A glycine in a loop of the target, a cupin domain-containing protein from Pseudomonadaceae, lay at the centre of this site. With no side chain in the way, its backbone was open to hydrogen bonds from the binder, a 125-residue nanobody.

Target sequence: MITYSSANKDDELVYIGSPESLGATTLSETEIKLYARLDLGGGEAPLTTGLFEVTKGRFRFTYPFSELATLIEGEIEITDESGNSVTYEGGDGRSWFIRKGATVIWDVKSEKARKSFFSATTDI

Starting nanobody: QVQLQESGGGLVQAGGSLRLSCAASGRTSYLTTMGWFRQAPGKEREFVAAIYLSSGSTKYVDSVKGRFTISRDNSKNTVYLEMNSLKPEDTAVYYCGAGPQVFGFSVDEASFLYWGQGTQVTVSS

The two are predicted to dock like this:
């Protein structure tokens, strides 16, 4: 059993690159750094779970997987292709679900933001 | 957090063979993919071959298919590139790249976070 909560905000993560390392596109001038800890899956695995952290900035990402995620720390705004935006704050208990194939803009408002996530590469 | 060391480069005649090695050290438990890129003088670095470490699945650029073979020894955190039937066009600095590639098995240069210093391969006519 793996627990994800606000206590994970201080867990050590591994640097995994920039938005371009995931096939995303950086939209802001500030360098965006990504960090993760994979507790299950990764790579070509059909199911992945873990922690993900991103530094301040904006990037566009087309999801190659479906994702359920909860923000642990920070403030982000996610905008879908219809222009609908939602702002999430760490610790408010809110989660998002984004379907495989969806394109969104992430706008990380805080110096960094950290989420727990579960993803699946299966079409749904 | 990961260091990569290439070895095995050198001078070889056309038609000859070389075996490159790349040993990874440090926080290697997060690596999912290792591979080889090469850069000839005055050219951009290009993808050569990559291997997904857990499954052994491989990808190659078309120009080396049938001549080059990438393999891994996970117990040594090492990947190898066996290069056969070498041509003068294969002359380049060969770089080992590695990444934790959180999703998928990508050969895009941006997906490889860690790089070795390179090893020279020179193929004479």
């Amino acid at each position: 059993m793996i627990t994800y909560s606000s206590a994970n905000k201080d867990d050590e993560l591994v640097y995994i690159g920039s938005p371009e390392s995931l096939g995303a596109t950086t939209l802001s001038e500030t360098e965006i750094k990504l960090y993760a800890r994979l507790d299950l899956g990764g790579g070509e695995a059909p199911l992945t779970t873990g922690l993900f952290e991103v530094t301040k900035g904006r990037f566009r990402f087309t999801y190659p997987f479906s994702e359920l995620a909860t923000l642990i720390e920070g403030e982000i705004e996610i905008t879908d292709e219809s222009g609908n935006s939602v702002t999430y704050e760490g610790g408010d208990g809110r989660s998002w679900f984004i379907r495989k194939g969806a394109t969104v803009i992430w706008d990380v408002k805080s110096e960094k933001a950290r989420k727990s996530f579960f993803s699946a590469t299966t079409d749904i | 957090q990961v260091q990569l060391q290439e070895s095995g480069g050198g001078l070889v005649q056309a038609g000859g063979s070389l075996r490159l090695s790349c040993a990874a050290s440090g926080r290697t438990s997060y690596l999912t993919t290792m591979g080889w890129f090469r850069q000839a003088p005055g050219k951009e670095r290009e993808f050569v071959a990559a291997i997904y470490l857990s499954s052994g699945s491989t990808k190659y650029v078309d120009s080396v298919k049938g001549r080059f073979t990438i393999s891994r020894d996970n117990s040594k955190n090492t990947v190898y590139l066996e290069m056969n039937s070498l041509k003068p066009e294969d002359t380049a600095v060969y770089y080992c790249g590695a990444g934790p590639q959180v999703f998928g098995f990508s050969v895009d240069e941006a997906s490889f976070l860690y790089w070795g210093q390179g090893t020279q391969v020179t193929v004479s006519s």

That glycine was G43, and it paired with the backbone of the binder's CDR3. The same CDR reached the target's strand around I16 and its short helix at E20–L22. Numbering is sequential along each chain, rather than by an antibody scheme. All structures and binding effects here were computed, and none was measured.

Round 1 tried F103→Y in CDR3, which was predicted to leave affinity about as it was. The phenylalanine had rested against target T48, F65 and F117. The tyrosine kept F65 but shifted toward P64 and T121, while binder V102 lost target L38. The exchange seemed even, and the starting sequence remained the working design.

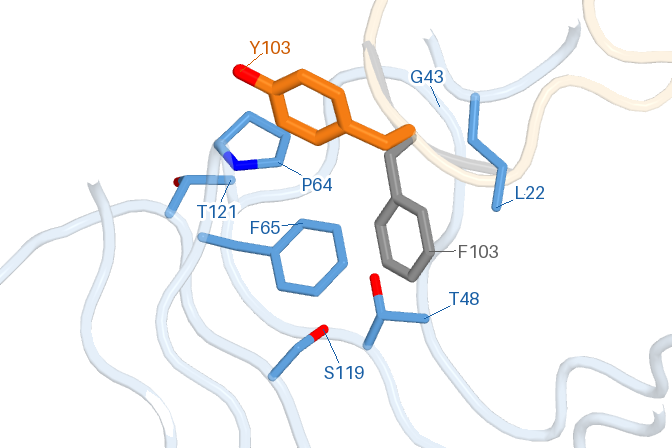
F103→Y near target T48, P64, F65 and T121, with the old side chain gray, the new one orange and target residues blue. Here and below, any dashes link polar atoms that lie close in one sampled model; the discussion ignores those that don't recur across predictions.

For Y30→N + F103→Y + L113→P in round 2, the computed verdict was unfavorable. The variant could not be placed reliably on the target. Binder Y30 in CDR1 had covered target V14, and L113 in CDR3 had lain along Y15, I16 and G17. Losing that hydrophobic cover, or constraining the backbone with proline, may have mattered, but the effects could not be separated.

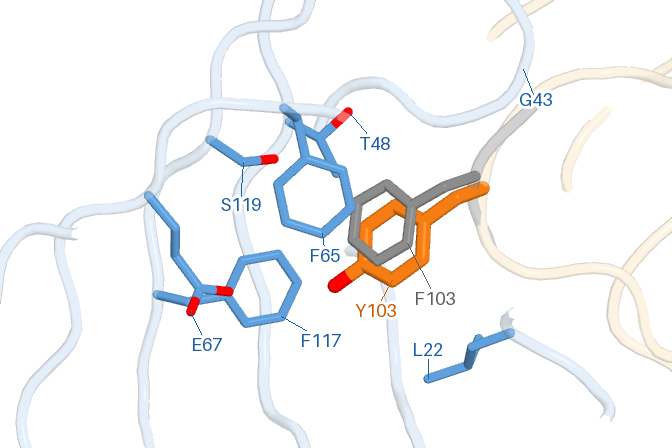
F103→Y with target L22, T48, F65 and F117.

Bearing Y52→M in CDR2, the round 3 binder was expected to bind with roughly unchanged strength. The tyrosine had hydrogen-bonded to the backbone of target G42 and E44, whereas methionine only leaned on G43. Binder S57 gained a hydrogen bond to E44, perhaps compensating. The mutation was not kept.

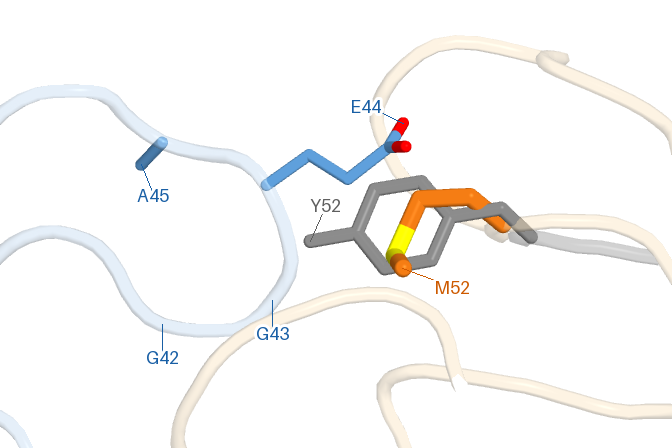
Y52→M beside target G42, G43 and E44.

In round 4, R27→I appeared inconsequential for modelled binding. This CDR1 arginine had only grazed target V14, and isoleucine made no lasting contact. The position seemed too peripheral to matter, and arginine stayed.

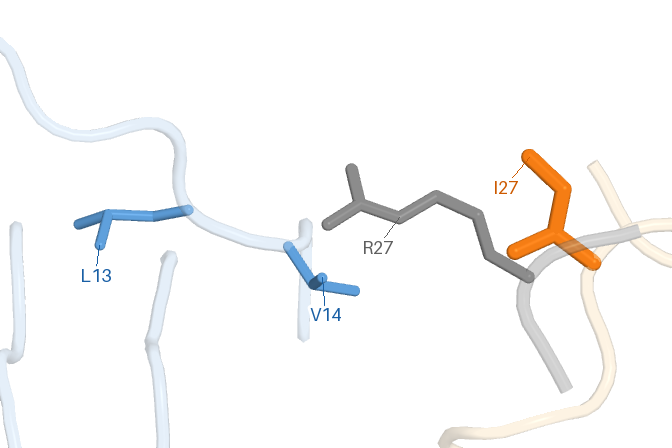
R27→I near target L13 and V14.

Round 5 brought F105→R in CDR3, which weakened predicted affinity. The phenylalanine had lain against target E44. Arginine might seem a natural partner for glutamate, yet no trustworthy complex emerged. The ring may have supplied packing or loop support that a flexible, charged chain could not.

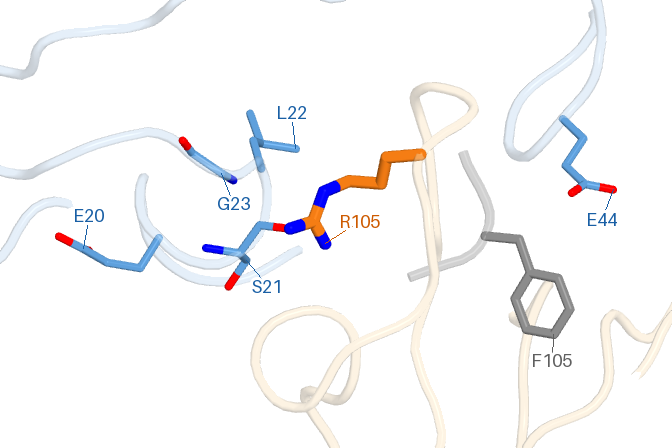
F105→R, laid onto the earlier design's pose, with target E20, S21, L22 and E44.

The computed verdict on S55→W in round 6 was unfavorable. This CDR2 serine had sat at the fringe of target E44, and with tryptophan the binding mode became uncertain. An indole may have been too bulky beside the target loop, though no dependable structure confirmed a clash.

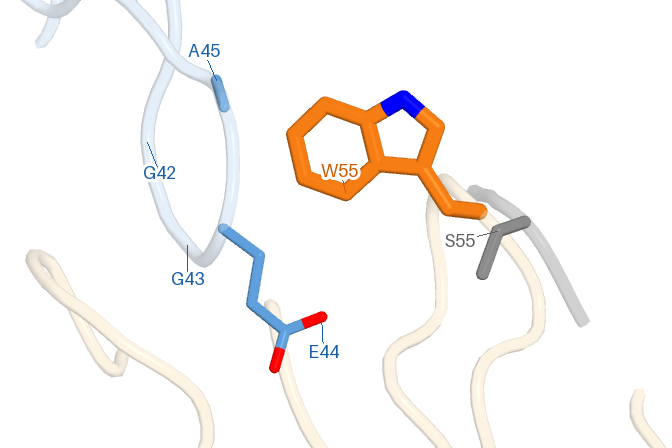
S55→W beside target G42, G43, E44 and A45.

With F103→M + A110→G + Y114→F, all in CDR3, the round 7 binder was predicted to bind less strongly. It had no well-defined placement. The mutations removed the ring facing target F65, the methyl group against E20, and the hydroxyl of a tyrosine that scarcely reached Y15. Glycine could also have loosened the backbone that bonded to target S21, but no single cause was isolated.

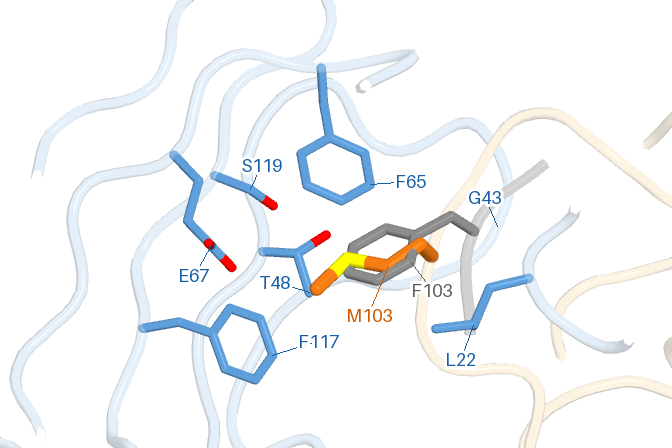
F103→M with target T48, F65 and F117.

In round 8, D108→R in CDR3 appeared highly beneficial to modelled binding. The aspartate had made no stable contact. Arginine hydrogen-bonded to the backbone of target S21 and L22 and lay against L22 and G23. Exposed carbonyls at the end of a helix suit a long, positive donor and offer little to a carboxylate, which probably explained the gain.

Elsewhere, binder S57, P100 and V102 picked up target E44, V14 and A36 respectively, while Q101 lost its backbone bond to G43. This variant became the working design.

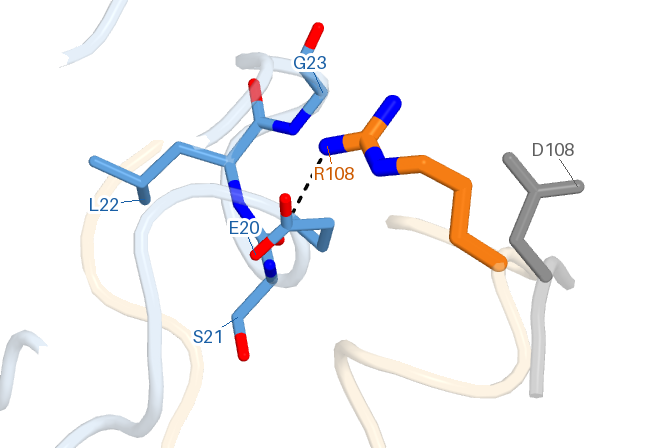
D108→R beside target E20, S21, L22 and G23.

S111→D, the CDR3 mutation of round 9, sharply weakened predicted affinity. The serine had hydrogen-bonded to the backbone of target S21, and the aspartate variant gave no reliable pose. A carboxylate cannot donate as a hydroxyl does, and nearby target E20 may also have repelled it.

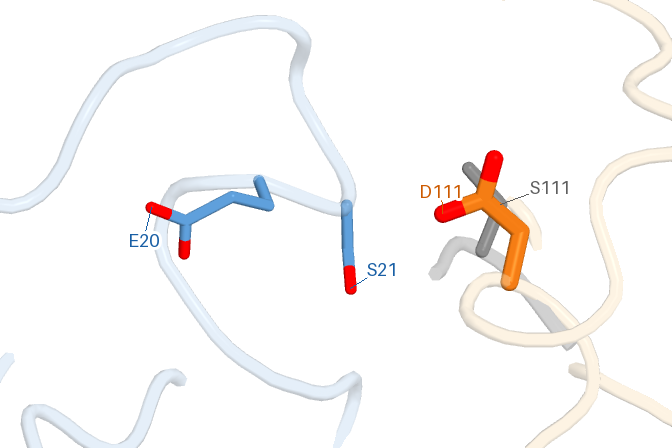
S111→D next to target E20 and S21.

For Y52→S in round 10, the computed verdict was favorable. In the working design, the tyrosine had touched target G43 and bonded to its backbone. Serine bonded to E44 instead. Binder Q101 regained its backbone bond to G43 and F103 reached P64, while the contacts that S57, P100 and V102 had gained in round 8 disappeared.

Since methionine had made little difference earlier, the advantage may have come from a small polar side chain rather than simply from losing the ring. S52 joined R108 in the working design.

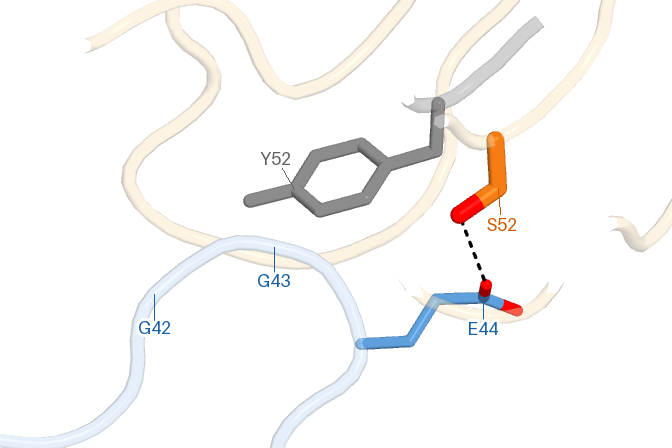
Y52→S beside target G42, G43 and E44.

Bearing S111→Y, the round 11 binder was expected to bind far less strongly. Tyrosine touched target S21 but lost the hydrogen bond to its backbone, and binder V102 slid from I16 to L22. Together with the aspartate result, this suggested that the position needed a hydroxyl held close to the main chain.

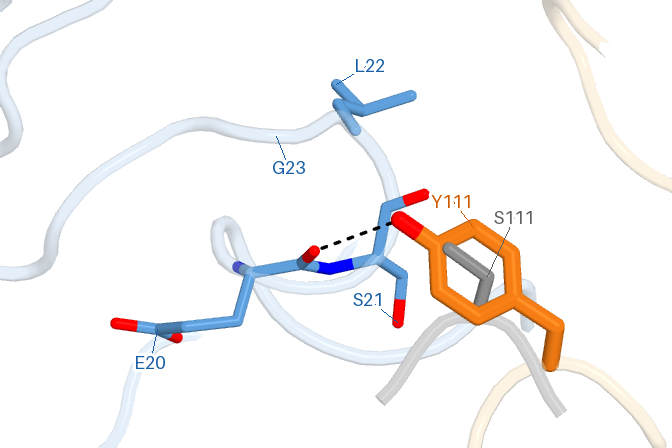
S111→Y with target E20, S21, L22 and G23.

Round 12 returned to F103→Y, which appeared inconsequential for modelled binding on the updated design too. Tyrosine preserved the packing on target P64 and F65, and added both contact with L22 and a hydrogen bond to its backbone. The richer contacts did not explain the flat result, and phenylalanine stayed.

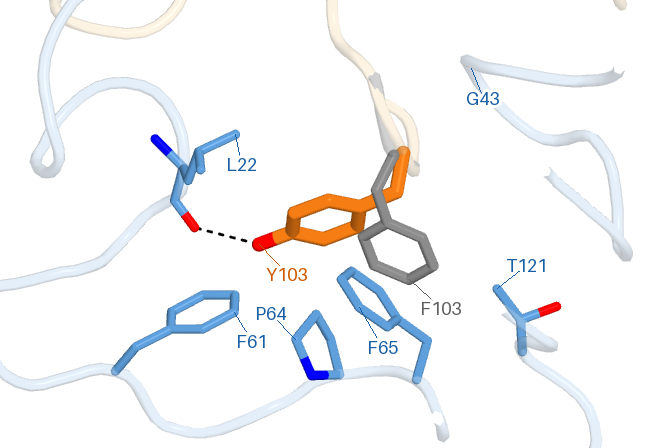
F103→Y among target L22, P64 and F65.

In round 13, F103→H left predicted affinity essentially as it was. Histidine kept target F65, exchanged P64 for T48 and hydrogen-bonded to S119, while binder V102 lost I16 and L38. The pocket seemed to accept different aromatic rings, but with no clear gain the mutation was set aside.

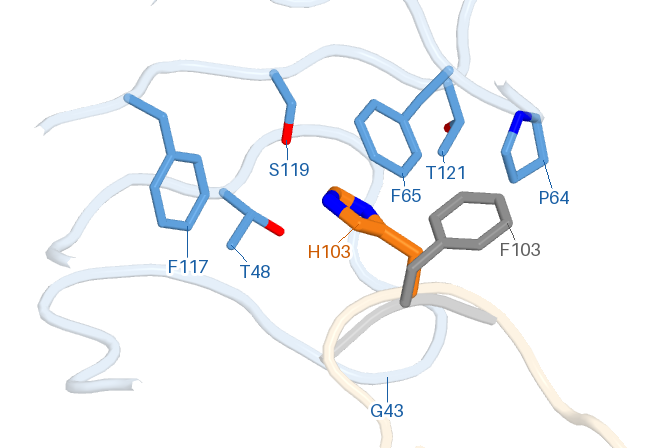
F103→H among target T48, P64, F65 and S119.

The computed verdict on Y30→E in round 14 was neutral. Glutamate rested on target V14 as tyrosine had, presumably through its methylene groups. This CDR1 contact apparently did not require a ring, and the working design was unchanged.

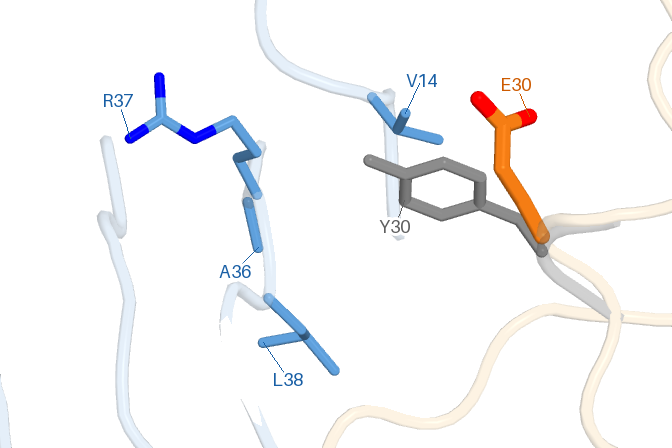
Y30→E near target V14, A36, R37 and L38.

With T32→D + V102→Y + G104→A, the round 15 binder was predicted to bind less strongly. In CDR3, Y102 kept target I16 and L38 and added A36, but A104 lacked the glycine's backbone bond to G43. In CDR1, D32 retained only a glancing contact with G43. Binder S52 also lost E44, and F103 lost P64. Added bulk may have displaced CDR3 from the target loop, although no one mutation could be blamed.

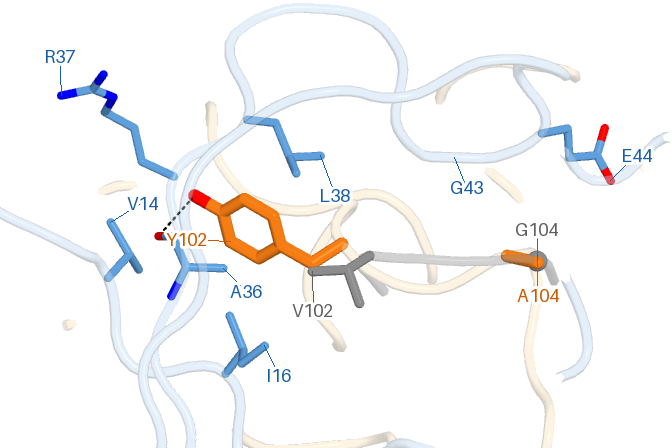
V102→Y + G104→A with target I16, A36, L38 and G43.

In round 16, Y30→F appeared to make little difference to modelled binding. Phenylalanine covered target V14 just as tyrosine did, suggesting that the hydroxyl contributed little. Y30 was retained.

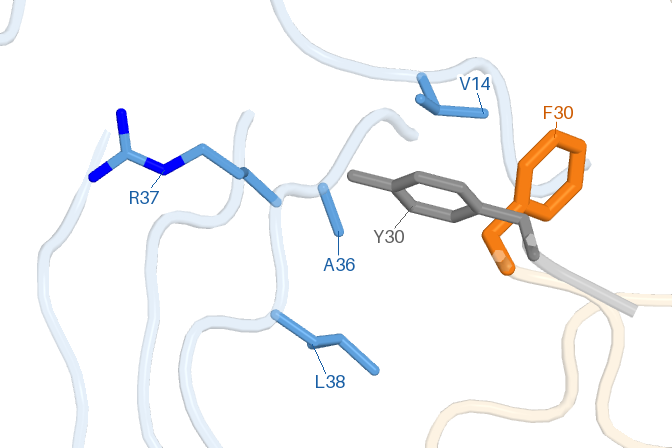
Y30→F near target V14, A36, R37 and L38.

R108→F in round 17 weakened predicted affinity. Phenylalanine preserved the contact with target G23 but could not replace the arginine's hydrogen bond to the S21 backbone. This supported the inference that arginine helped through hydrogen bonding or charge, beyond merely filling space, so it stayed.

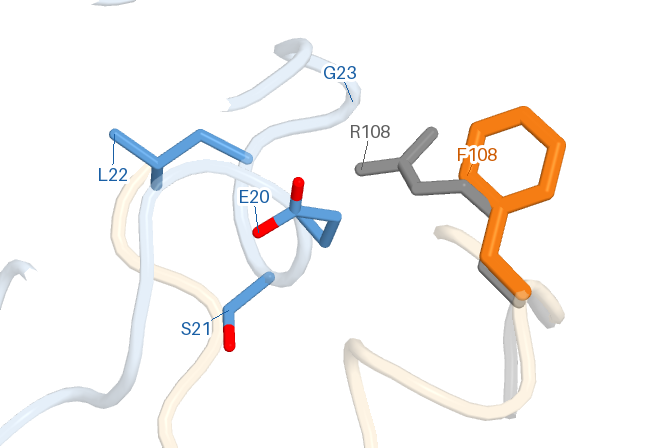
R108→F beside target E20, S21, L22 and G23.

For T32→D + Q101→N + F103→Y in round 18, the computed verdict was favorable. D32 lay against target G43 as threonine had. The shorter N101 kept the backbone bond to G43 and added contact with G42. Y103 left P64 and F65 to settle against I16, S21 and L22, hydrogen-bonding to the I16 backbone. Binder S57 took over from S52 in bonding to E44, while G104 lost its bond to G43 and L113 lost Y15.

Tyrosine alone had been neutral and D32 had appeared in a losing combination, but N101 was never tested alone, so the credit belonged to the set. All three were carried forward.

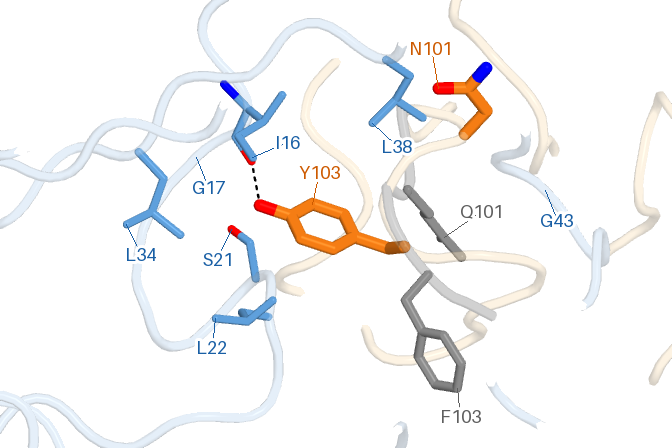
F103→Y + Q101→N with target I16, S21, L22 and G43.

The best design overall therefore carried T32→D + Y52→S + Q101→N + F103→Y + D108→R. Its interface was modelled with confidence, and it was predicted to bind far better than the starting nanobody.

Final sequence: QVQLQESGGGLVQAGGSLRLSCAASGRTSYLDTMGWFRQAPGKEREFVAAISLSSGSTKYVDSVKGRFTISRDNSKNTVYLEMNSLKPEDTAVYYCGAGPNVYGFSVREASFLYWGQGTQVTVSS

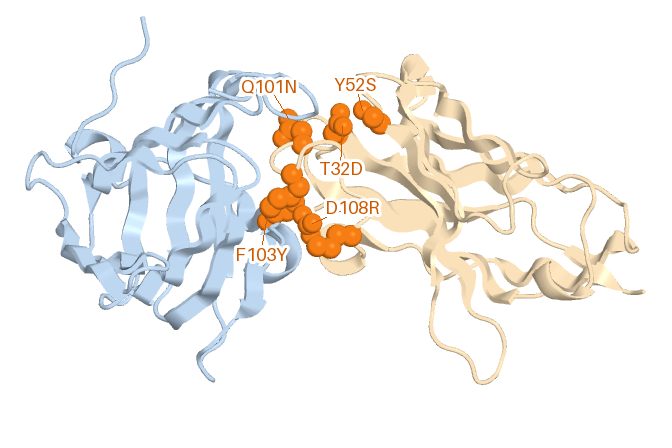
The whole final complex, with the target pale blue, the binder pale orange and side chains that differ from the start as orange spheres.

Taken together, the predictions favored a binder that satisfied the target's exposed backbone. The clearest preferences lay at the helix around target S21: a long, positive donor at binder 108 and a small hydroxyl at 111, with A110 alongside. At the target's G42–E44 loop, they favored a small polar residue at binder 52, and the best design paired the backbone of N101 with G43, offered S55 and S57 to E44, and kept F105 against it.

Binder P100, V102 and L113 supplied nonpolar cover around target I16, though none was varied alone. Position 103 accepted several aromatic rings, with tyrosine part of the best combination, and positions 27 and 30 tolerated the changes tried. The predictions argued against aspartate or phenylalanine at 108, aspartate or tyrosine at 111, arginine at 105 and tryptophan at 55. Less certainly, they also discouraged enlarging 102 and 104 together.